# Fitting a minibinder to a DUF1878 family protein

The site on this DUF1878 family protein from Halobacillus mixes greasy helical side chains with charged residues and a short loop. A binder must cover the nonpolar surface without stranding polar groups away from water. The starting design is a 74-residue helical minibinder.

Target sequence: MEREDSYKDLHFQVHLLLNVKEMKHYPFTQMVIKHGLTEAEYLETIRLFEELEHTYEQDQEDGLIDHSPLLIHFAGMLCYKMPVEATIMAMYEENIHPSLTDRLLKLIRI

Starting binder: SEDLIEELAEEVAEKVVERYYELAKEYDDEPIAEKGEERAKKVVEKFEEDPEAGLEEILEVLEDLDEIIEKNSQ

Here is the predicted structure of the unmutated complex.
């Protein structure tokens, strides 16, 4: 059972890398491998960003100007293996949810 | 389980050869394709040693491909 779980995560990590065309353009993918995220942890991270993007879009439609709760939510829910600021920067550089990640980066720099 | 790792290693080896061949063709540089064949053999050997060694070899391959692209993009 442990060996099959290890194979599943190895298979995930290998196939994630096989989709990379140039390493310098995939800093978030590099972090996933470097920090040893399982497929479940990776998918939870992707879902977190998707949920926060939907919240951000709704907040903008509602006229909210204070977006600091998005950063608090992200930091509280992000996989423990992933540093918060570095992860946001890597996702921004890899063009993952660029509107949201740009907002989150501005919140950090305040 | 060994059969699965062997199948994975062969799949990686095929992709490695393909990636180097594409660059060799794009840059008209047959030595790049020869390097790809050597890298693919090493990937398989590393997976046979242990899966983590195989993963590290893929990282080395991707770094080498980046270097080839940068060298030929100037």
């Amino acid at each position: 059972m442990e060996r099959e779980d290890s194979y599943k995560d190895l298979h995930f990590q290998v196939h994630l890398l096989l989709n990379v065309k140039e390493m310098k353009h995939y800093p978030f993918t590099q972090m996933v491998i470097k920090h040893g995220l399982t497929e479940a942890e990776y998918l939870e991270t992707i879902r977190l960003f998707e949920e926060l993007e939907h919240t951000y879009e709704q907040d903008q439609e509602d006229g909210l100007i204070d977006h600091s709760p998005l950063l608090i939510h992200f930091a509280g829910m992000l996989c423990y293996k992933m540093p918060v600021e570095a992860t946001i920067m890597a996702m921004y550089e890899e063009n993952i949810h660029p509107s949201l990640t740009d907002r989150l980066l501005k919140l950090i720099r305040i | 389980s060994e059969d699965l790792i062997e199948e994975l290693a062969e799949e990686v080896a095929e992709k490695v050869v393909e990636r180097y061949y594409e660059l060799a063709k794009e840059y008209d540089d047959e030595p790049i394709a020869e390097k790809g064949e050597e890298r693919a053999k090493k990937v398989v050997e590393k997976f046979e040693e242990d899966p983590e060694a195989g993963l590290e070899e893929i990282l080395e391959v991707l770094e080498d491909l980046d270097e080839i692209i940068e060298k030929n993009s100037q």

All structures and binding changes here come from a computational model, not from experiment. Mutations are always in the binder, and each round builds on the running best, initially the starting design.

## Round 1

The mutations are Leu4Tyr, Arg19Tyr and Asp66Tyr. Leu4 touches target Tyr7, while Arg19 and Asp66 hydrogen-bond to the target backbone across Val20–Lys21 and Met23–Lys24, respectively. For this binder, the set is predicted to hinder binding severely. No reliable pose emerges, perhaps because tyrosine cannot reproduce those hydrogen bonds.

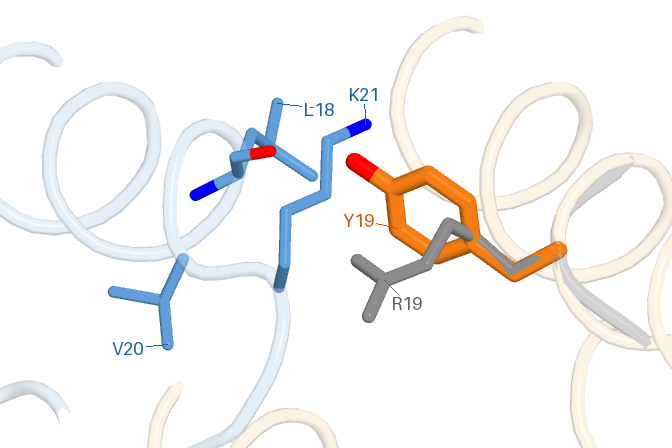
Arg19Tyr laid onto the earlier pose near target Leu18, Val20 and Lys21 (old side chain gray, new orange, target blue). Only one of the repeated predictions is pictured each time, with dashes for its possible hydrogen bonds; the description keeps to bonds found in a majority of the models.

## Round 2

Lys15Ile, Leu55Thr and Ile58Phe alter residues touching the target at Leu18 (Lys15), Gln13 and Ile33 (Leu55), and Val14 and Leu17 (both Leu55 and Ile58). Next to the running best, the variant is predicted to bind far worse. Its placement is uncertain; threonine may underfill the hydrophobic patch while phenylalanine crowds it.

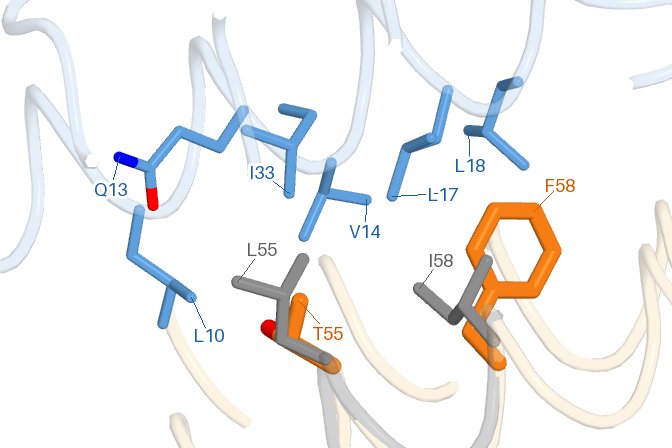
Leu55Thr and Ile58Phe laid onto the earlier pose near target Val14, Leu17 and Ile33.

## Round 3

Leu62Phe replaces a contact with target Leu17 and Met23, and Glu70Asp changes a residue with no steady partner. The pair appears highly beneficial to predicted binding and enters the running best. Phe62 keeps both contacts and reaches target Val20, while Asp70 forms a salt bridge with target Lys24. Binder Phe47 also gains target Leu10. Fuller hydrophobic coverage plausibly helps, though neither mutation is tested alone.

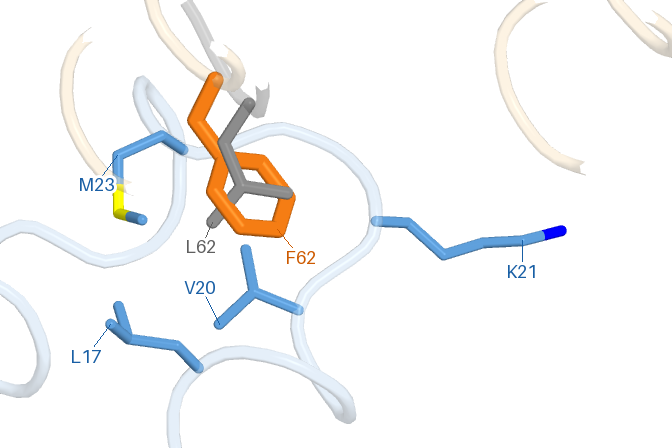
Leu62Phe beside target Leu17, Val20 and Met23.

## Round 4

Leu4Arg comes with Glu56Met and Glu63Leu. Leu4 rests against target Tyr7; neither glutamate has a lasting contact. The computed effect on target engagement is an improvement, and all three carry forward. Arg4 retains Tyr7 and adds a salt bridge to target Glu4, Met56 meets target Ile33, and Leu63 meets target Met23. Charge pairing and a wider nonpolar face may both contribute.

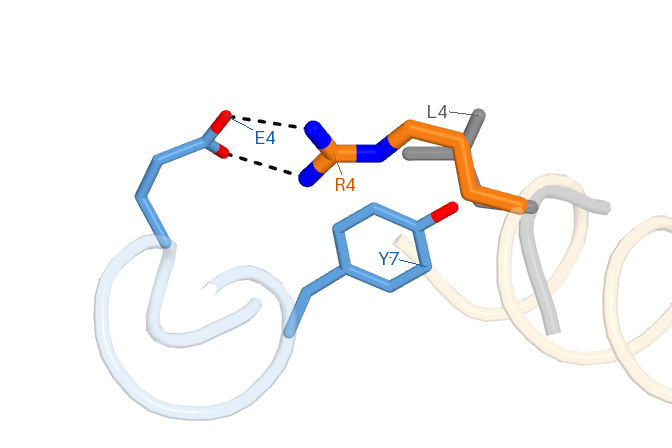
Leu4Arg beside target Glu4 and Tyr7.

## Round 5

Leu8Pro, Pro51Glu and Leu55Gln alter residues covering the target at Leu10, His11 and Val14 (Leu8), Leu10 (Pro51), and Gln13, Val14, Leu17 and Ile33 (Leu55). The binder's modelled grip is greatly loosened, leaving no dependable pose. Proline probably disrupts the first helix, and polar replacements suit a greasy surface poorly.

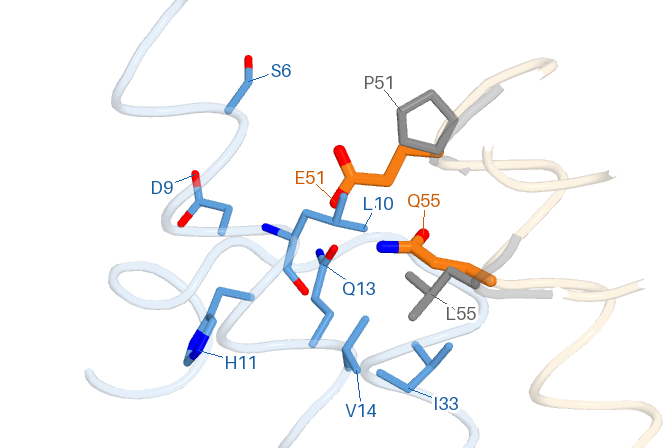
Leu55Gln and Pro51Glu laid onto the earlier pose near target Leu10, Gln13 and Val14.

## Round 6

Leu8Phe changes the contact with target Leu10, His11 and Val14. Asp66Thr changes a residue that touches target Glu22 and bonds to the Met23–Lys24 backbone. It seems that the pair is strongly unfavorable to predicted binding. The model cannot place this binder securely, possibly because threonine lacks the carboxylate that accepts backbone hydrogen bonds.

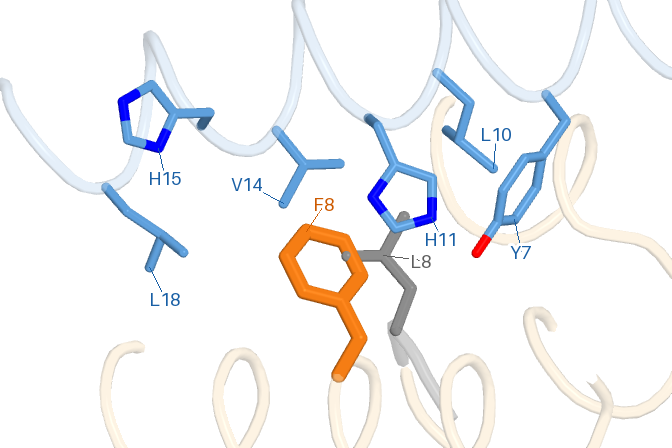
Leu8Phe beside target Leu10, His11 and Val14.

## Round 7

Pro51Val alters a contact with target Leu10, and Asp70Glu lengthens the partner of target Lys24. For this binder, the pair is predicted to be roughly binding-neutral, and it is not kept. Val51 still touches Leu10, but Glu70 has no steady partner. The salt bridge looks dispensable, which points toward Phe62 as the likelier contributor in round 3.

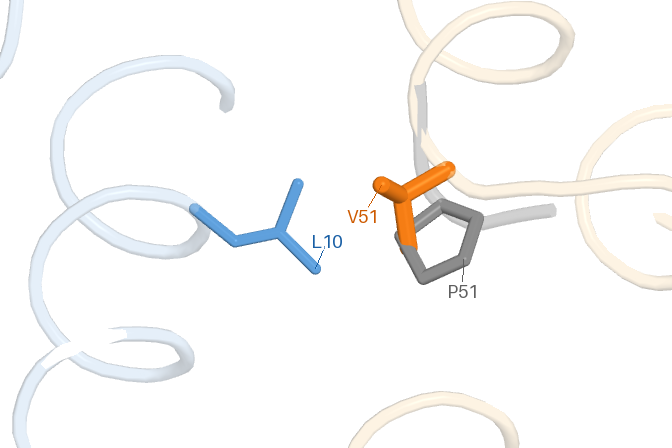
Pro51Val beside target Leu10.

## Round 8

Arg4His, Asp66His and Asp70Glu change the partners of target Glu4 and Tyr7, the Met23–Lys24 backbone, and the Lys24 side chain, respectively. Next to the running best, the variant is expected to bind far worse, and its pose is unresolved. Glu70 is tolerated in round 7, so suspicion falls on the histidines, neither of which preserves the original charge.

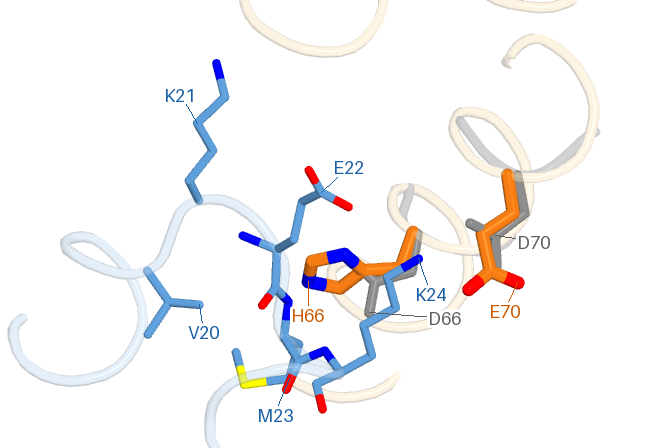
Asp66His and Asp70Glu laid onto the earlier pose near target Glu22, Met23 and Lys24.

## Round 9

Leu8Tyr and Ile58Leu alter two residues touching target Val14; Leu8 also meets target Leu10 and His11, and Ile58 meets target Leu17. The pair appears about inconsequential for predicted binding and is set aside. Both replacements keep those contacts. Position 8 can apparently hold a ring, making Asp66Thr the likelier liability in round 6.

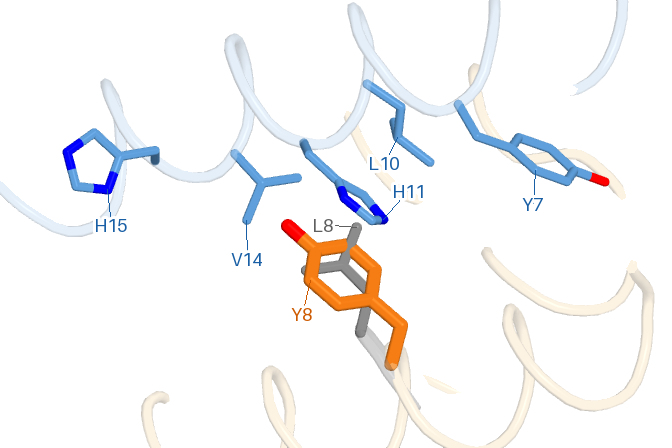
Leu8Tyr beside target Leu10, His11 and Val14.

## Round 10

Leu8Lys, Lys15Leu and Arg19Val alter contacts with the target's Leu10–His11–Val14 patch, Leu18 and Lys21 backbone, respectively. Computed target engagement falls sharply, with no trustworthy pose. Lysine would bring charge into a largely nonpolar patch, and valine's side chain cannot hydrogen-bond; either could be responsible.

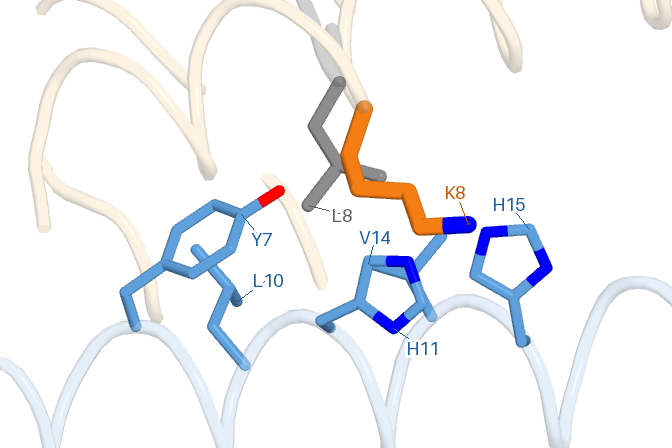
Leu8Lys laid onto the earlier pose near target Leu10, His11 and Val14.

## Round 11

The mutations are Arg4Ile, Leu63Asp and Asp70Glu. Arg4 engages target Glu4 and Tyr7, Leu63 covers target Met23, and Asp70 pairs with target Lys24. The predicted grip is greatly weakened. Ile4 and Glu70 make no lasting contact, Asp63 only grazes Met23, and binder Leu55 loses target Val14, Leu17 and Ile33. Undoing two contacts from round 4 probably explains much of the decline.

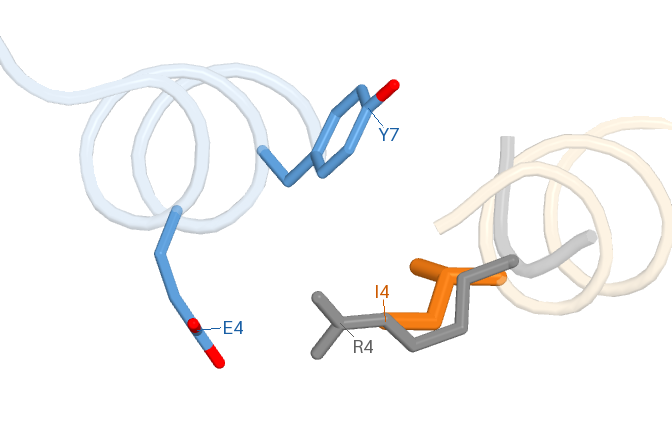
Arg4Ile with target Glu4 and Tyr7.

## Round 12

Lys15Glu, Leu65Phe and Asp70Trp arrive together. Lys15 touches target Leu18, Leu65 has no steady partner, and Asp70 bridges to target Lys24 while lying near target Glu22. It seems that the set is favorable to predicted binding, and it joins the running best.

Glu15 still touches Leu18, neither aromatic residue holds a target contact, and binder Arg19 trades the target's Lys21 backbone for that of Leu18. Removing an acid near Glu22 may relieve repulsion, but the contacts do not clearly explain the gain.

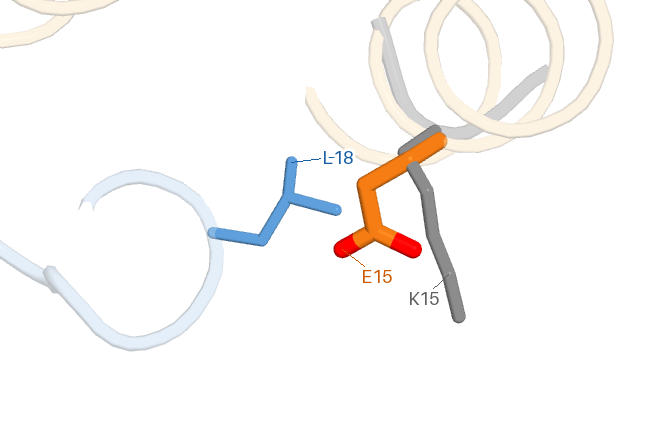
Lys15Glu beside target Leu18.

## Round 13

Leu55Tyr changes the contact with target Gln13, Val14 and Ile33, and Ile69Arg changes one with target Glu22. For this binder, the pair is predicted to hinder binding heavily, and no credible pose results. Although arginine could in principle pair with Glu22, tyrosine may be too bulky for the space leucine fills.

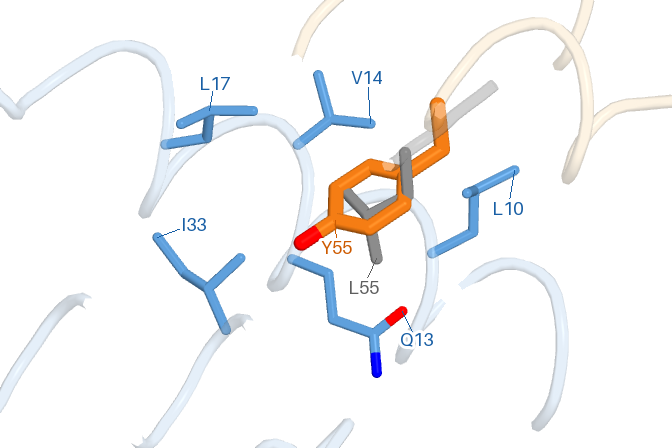
Leu55Tyr beside target Gln13, Val14 and Ile33.

## Round 14

Glu11His, Arg19Trp and Met56Val alter a hydrogen bond to target His15, hydrogen bonds to the target's Leu18 and Val20 backbone, and a contact with target Ile33. Next to the running best, the variant is modelled to bind far worse. Its position is unsettled, perhaps because two polar anchors are disturbed while valine offers less reach than methionine.

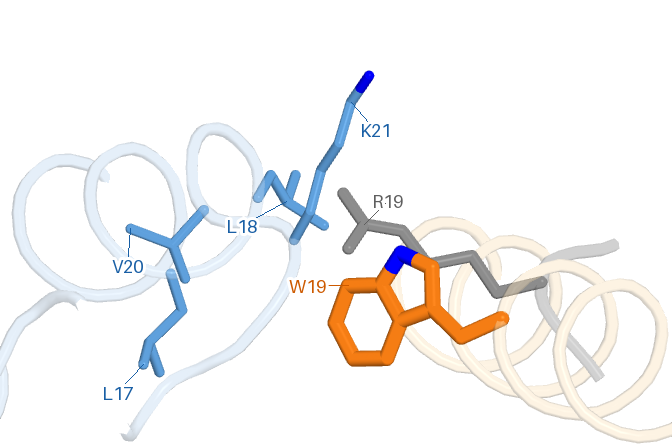
Arg19Trp beside target Leu18, Val20 and Lys21.

## Round 15

Leu55Tyr and Ile69Arg return with Asp66Ser. Leu55 touches target Gln13, Val14 and Ile33, Ile69 touches target Glu22, and Asp66 bonds to the target's Met23–Lys24 backbone. The set appears very detrimental to predicted binding, yielding no convincing pose. The other two mutations already fare badly together, so this says little about serine.

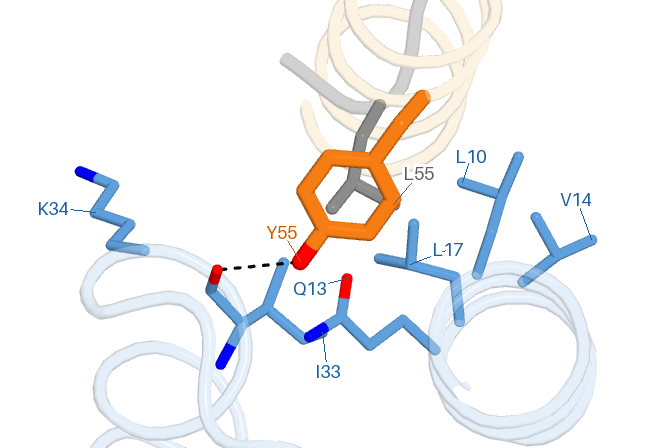
Leu55Tyr with target Gln13, Val14, Leu17 and Ile33.

## Round 16

Leu8His, Arg19Gln and Leu63Ala change the partners of the target's Leu10–His11–Val14 patch, its Leu18 and Val20 backbone, and Met23, respectively. Predicted target engagement is much reduced, and the docking is unreliable. Histidine and alanine probably provide less hydrophobic cover, while glutamine lacks arginine's reach and charge.

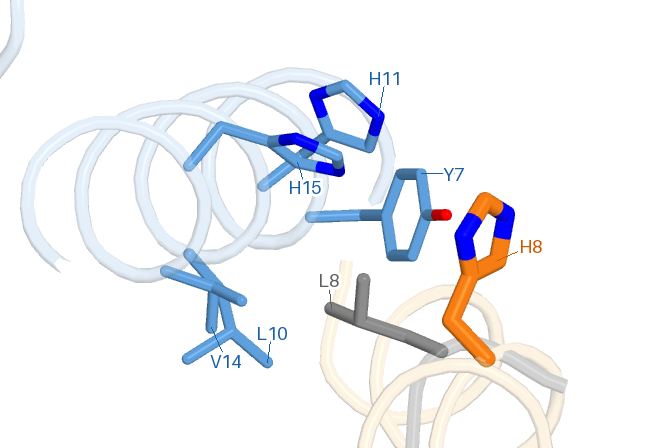
Leu8His laid onto the earlier pose near target Leu10, His11 and Val14.

## Round 17

Phe47Val shrinks a residue touching target Leu10, and Asp66Glu lengthens the one bonded to the target's Met23–Lys24 backbone. The expected grip slackens greatly, with no well-defined pose. Glutamate keeps the charge, so its extra length may spoil the hydrogen-bond geometry, though lost packing at position 47 could equally be the cause.

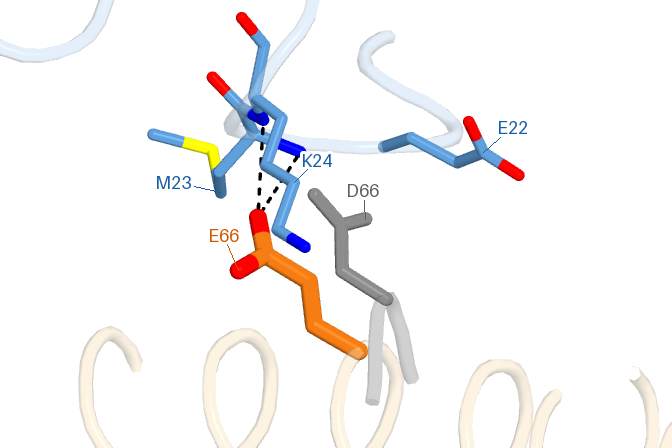
Asp66Glu beside target Glu22, Met23 and Lys24.

## Round 18

Phe47Leu, Leu55Trp and Phe62Tyr alter residues touching the target at Leu10 (Phe47), Gln13, Val14 and Ile33 (Leu55), and Leu17, Leu18, Val20 and Met23 (Phe62). It seems that the set is highly unfavorable to computed binding. No firm pose emerges; tryptophan may crowd its site, and tyrosine may bury an unpaired hydroxyl.

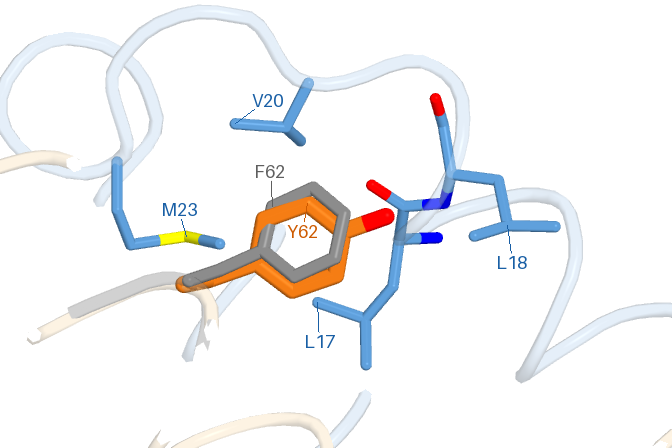
Phe62Tyr laid onto the earlier pose near target Leu17, Leu18, Val20 and Met23.

## Round 19

Pro51Trp, Leu55Thr and Phe62Tyr alter contacts with target Leu10, the Gln13–Val14–Ile33 patch and the pocket around Leu17 and Met23, respectively. For this binder, the set is predicted to hinder binding greatly, leaving the pose in doubt. Thr55 and Tyr62 both add hydroxyls to greasy surroundings, a plausible but unisolated cost.

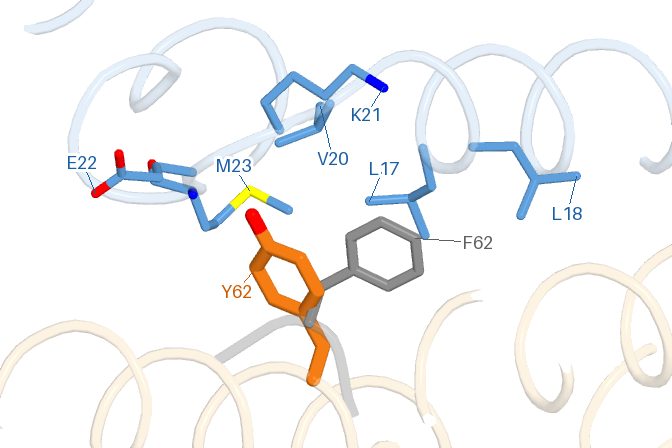
Phe62Tyr laid onto the earlier pose near target Leu17, Val20 and Met23.

## The final design

The best design comes from round 12 and carries Leu4Arg, Lys15Glu, Glu56Met, Leu62Phe, Glu63Leu, Leu65Phe and Asp70Trp (originally Glu70). It is predicted to bind far better than the start, with a confidently modelled interface.

Final binder: SEDRIEELAEEVAEEVVERYYELAKEYDDEPIAEKGEERAKKVVEKFEEDPEAGLMEILEVFLDFDEIIWKNSQ

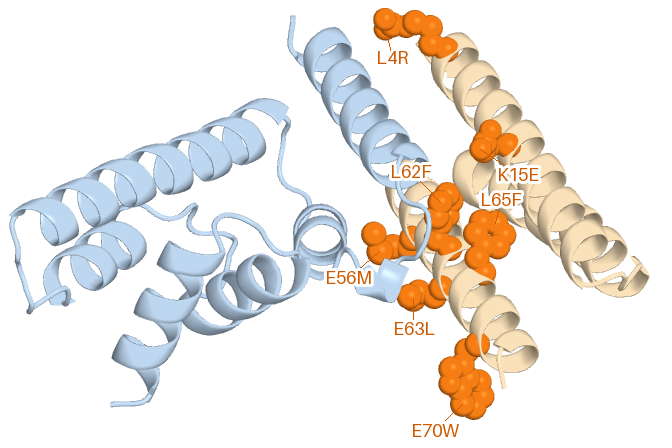
The final complex, with the target pale blue, the binder pale orange and side chains that differ from the start as orange spheres.

## What this target wants

The predictions favor a broad hydrophobic face over target Leu10, Val14, Leu17, Met23 and Ile33. On the binder, that means leucine at 55, phenylalanine at 47 and 62, and nonpolar support from Met56 and Leu63. Leucine or tyrosine at 8, isoleucine or leucine at 58, and proline or valine at 51 appear comparable in the combinations tried.

Around that face, they favor binder Arg4 against target Glu4 and Tyr7, Glu11 against target His15, and Arg19 and Asp66 against the backbone in and around the target's loop. Position 70 does not appear to need its salt bridge.

They disfavor charge or proline at binder position 8, hydroxyls or acids on the greasy contacts at 62 and 63, and replacing Arg19, Leu55 or Asp66. Every variant changing one of those last three is predicted to bind far worse, though always with other mutations present, so each individual requirement remains an inference.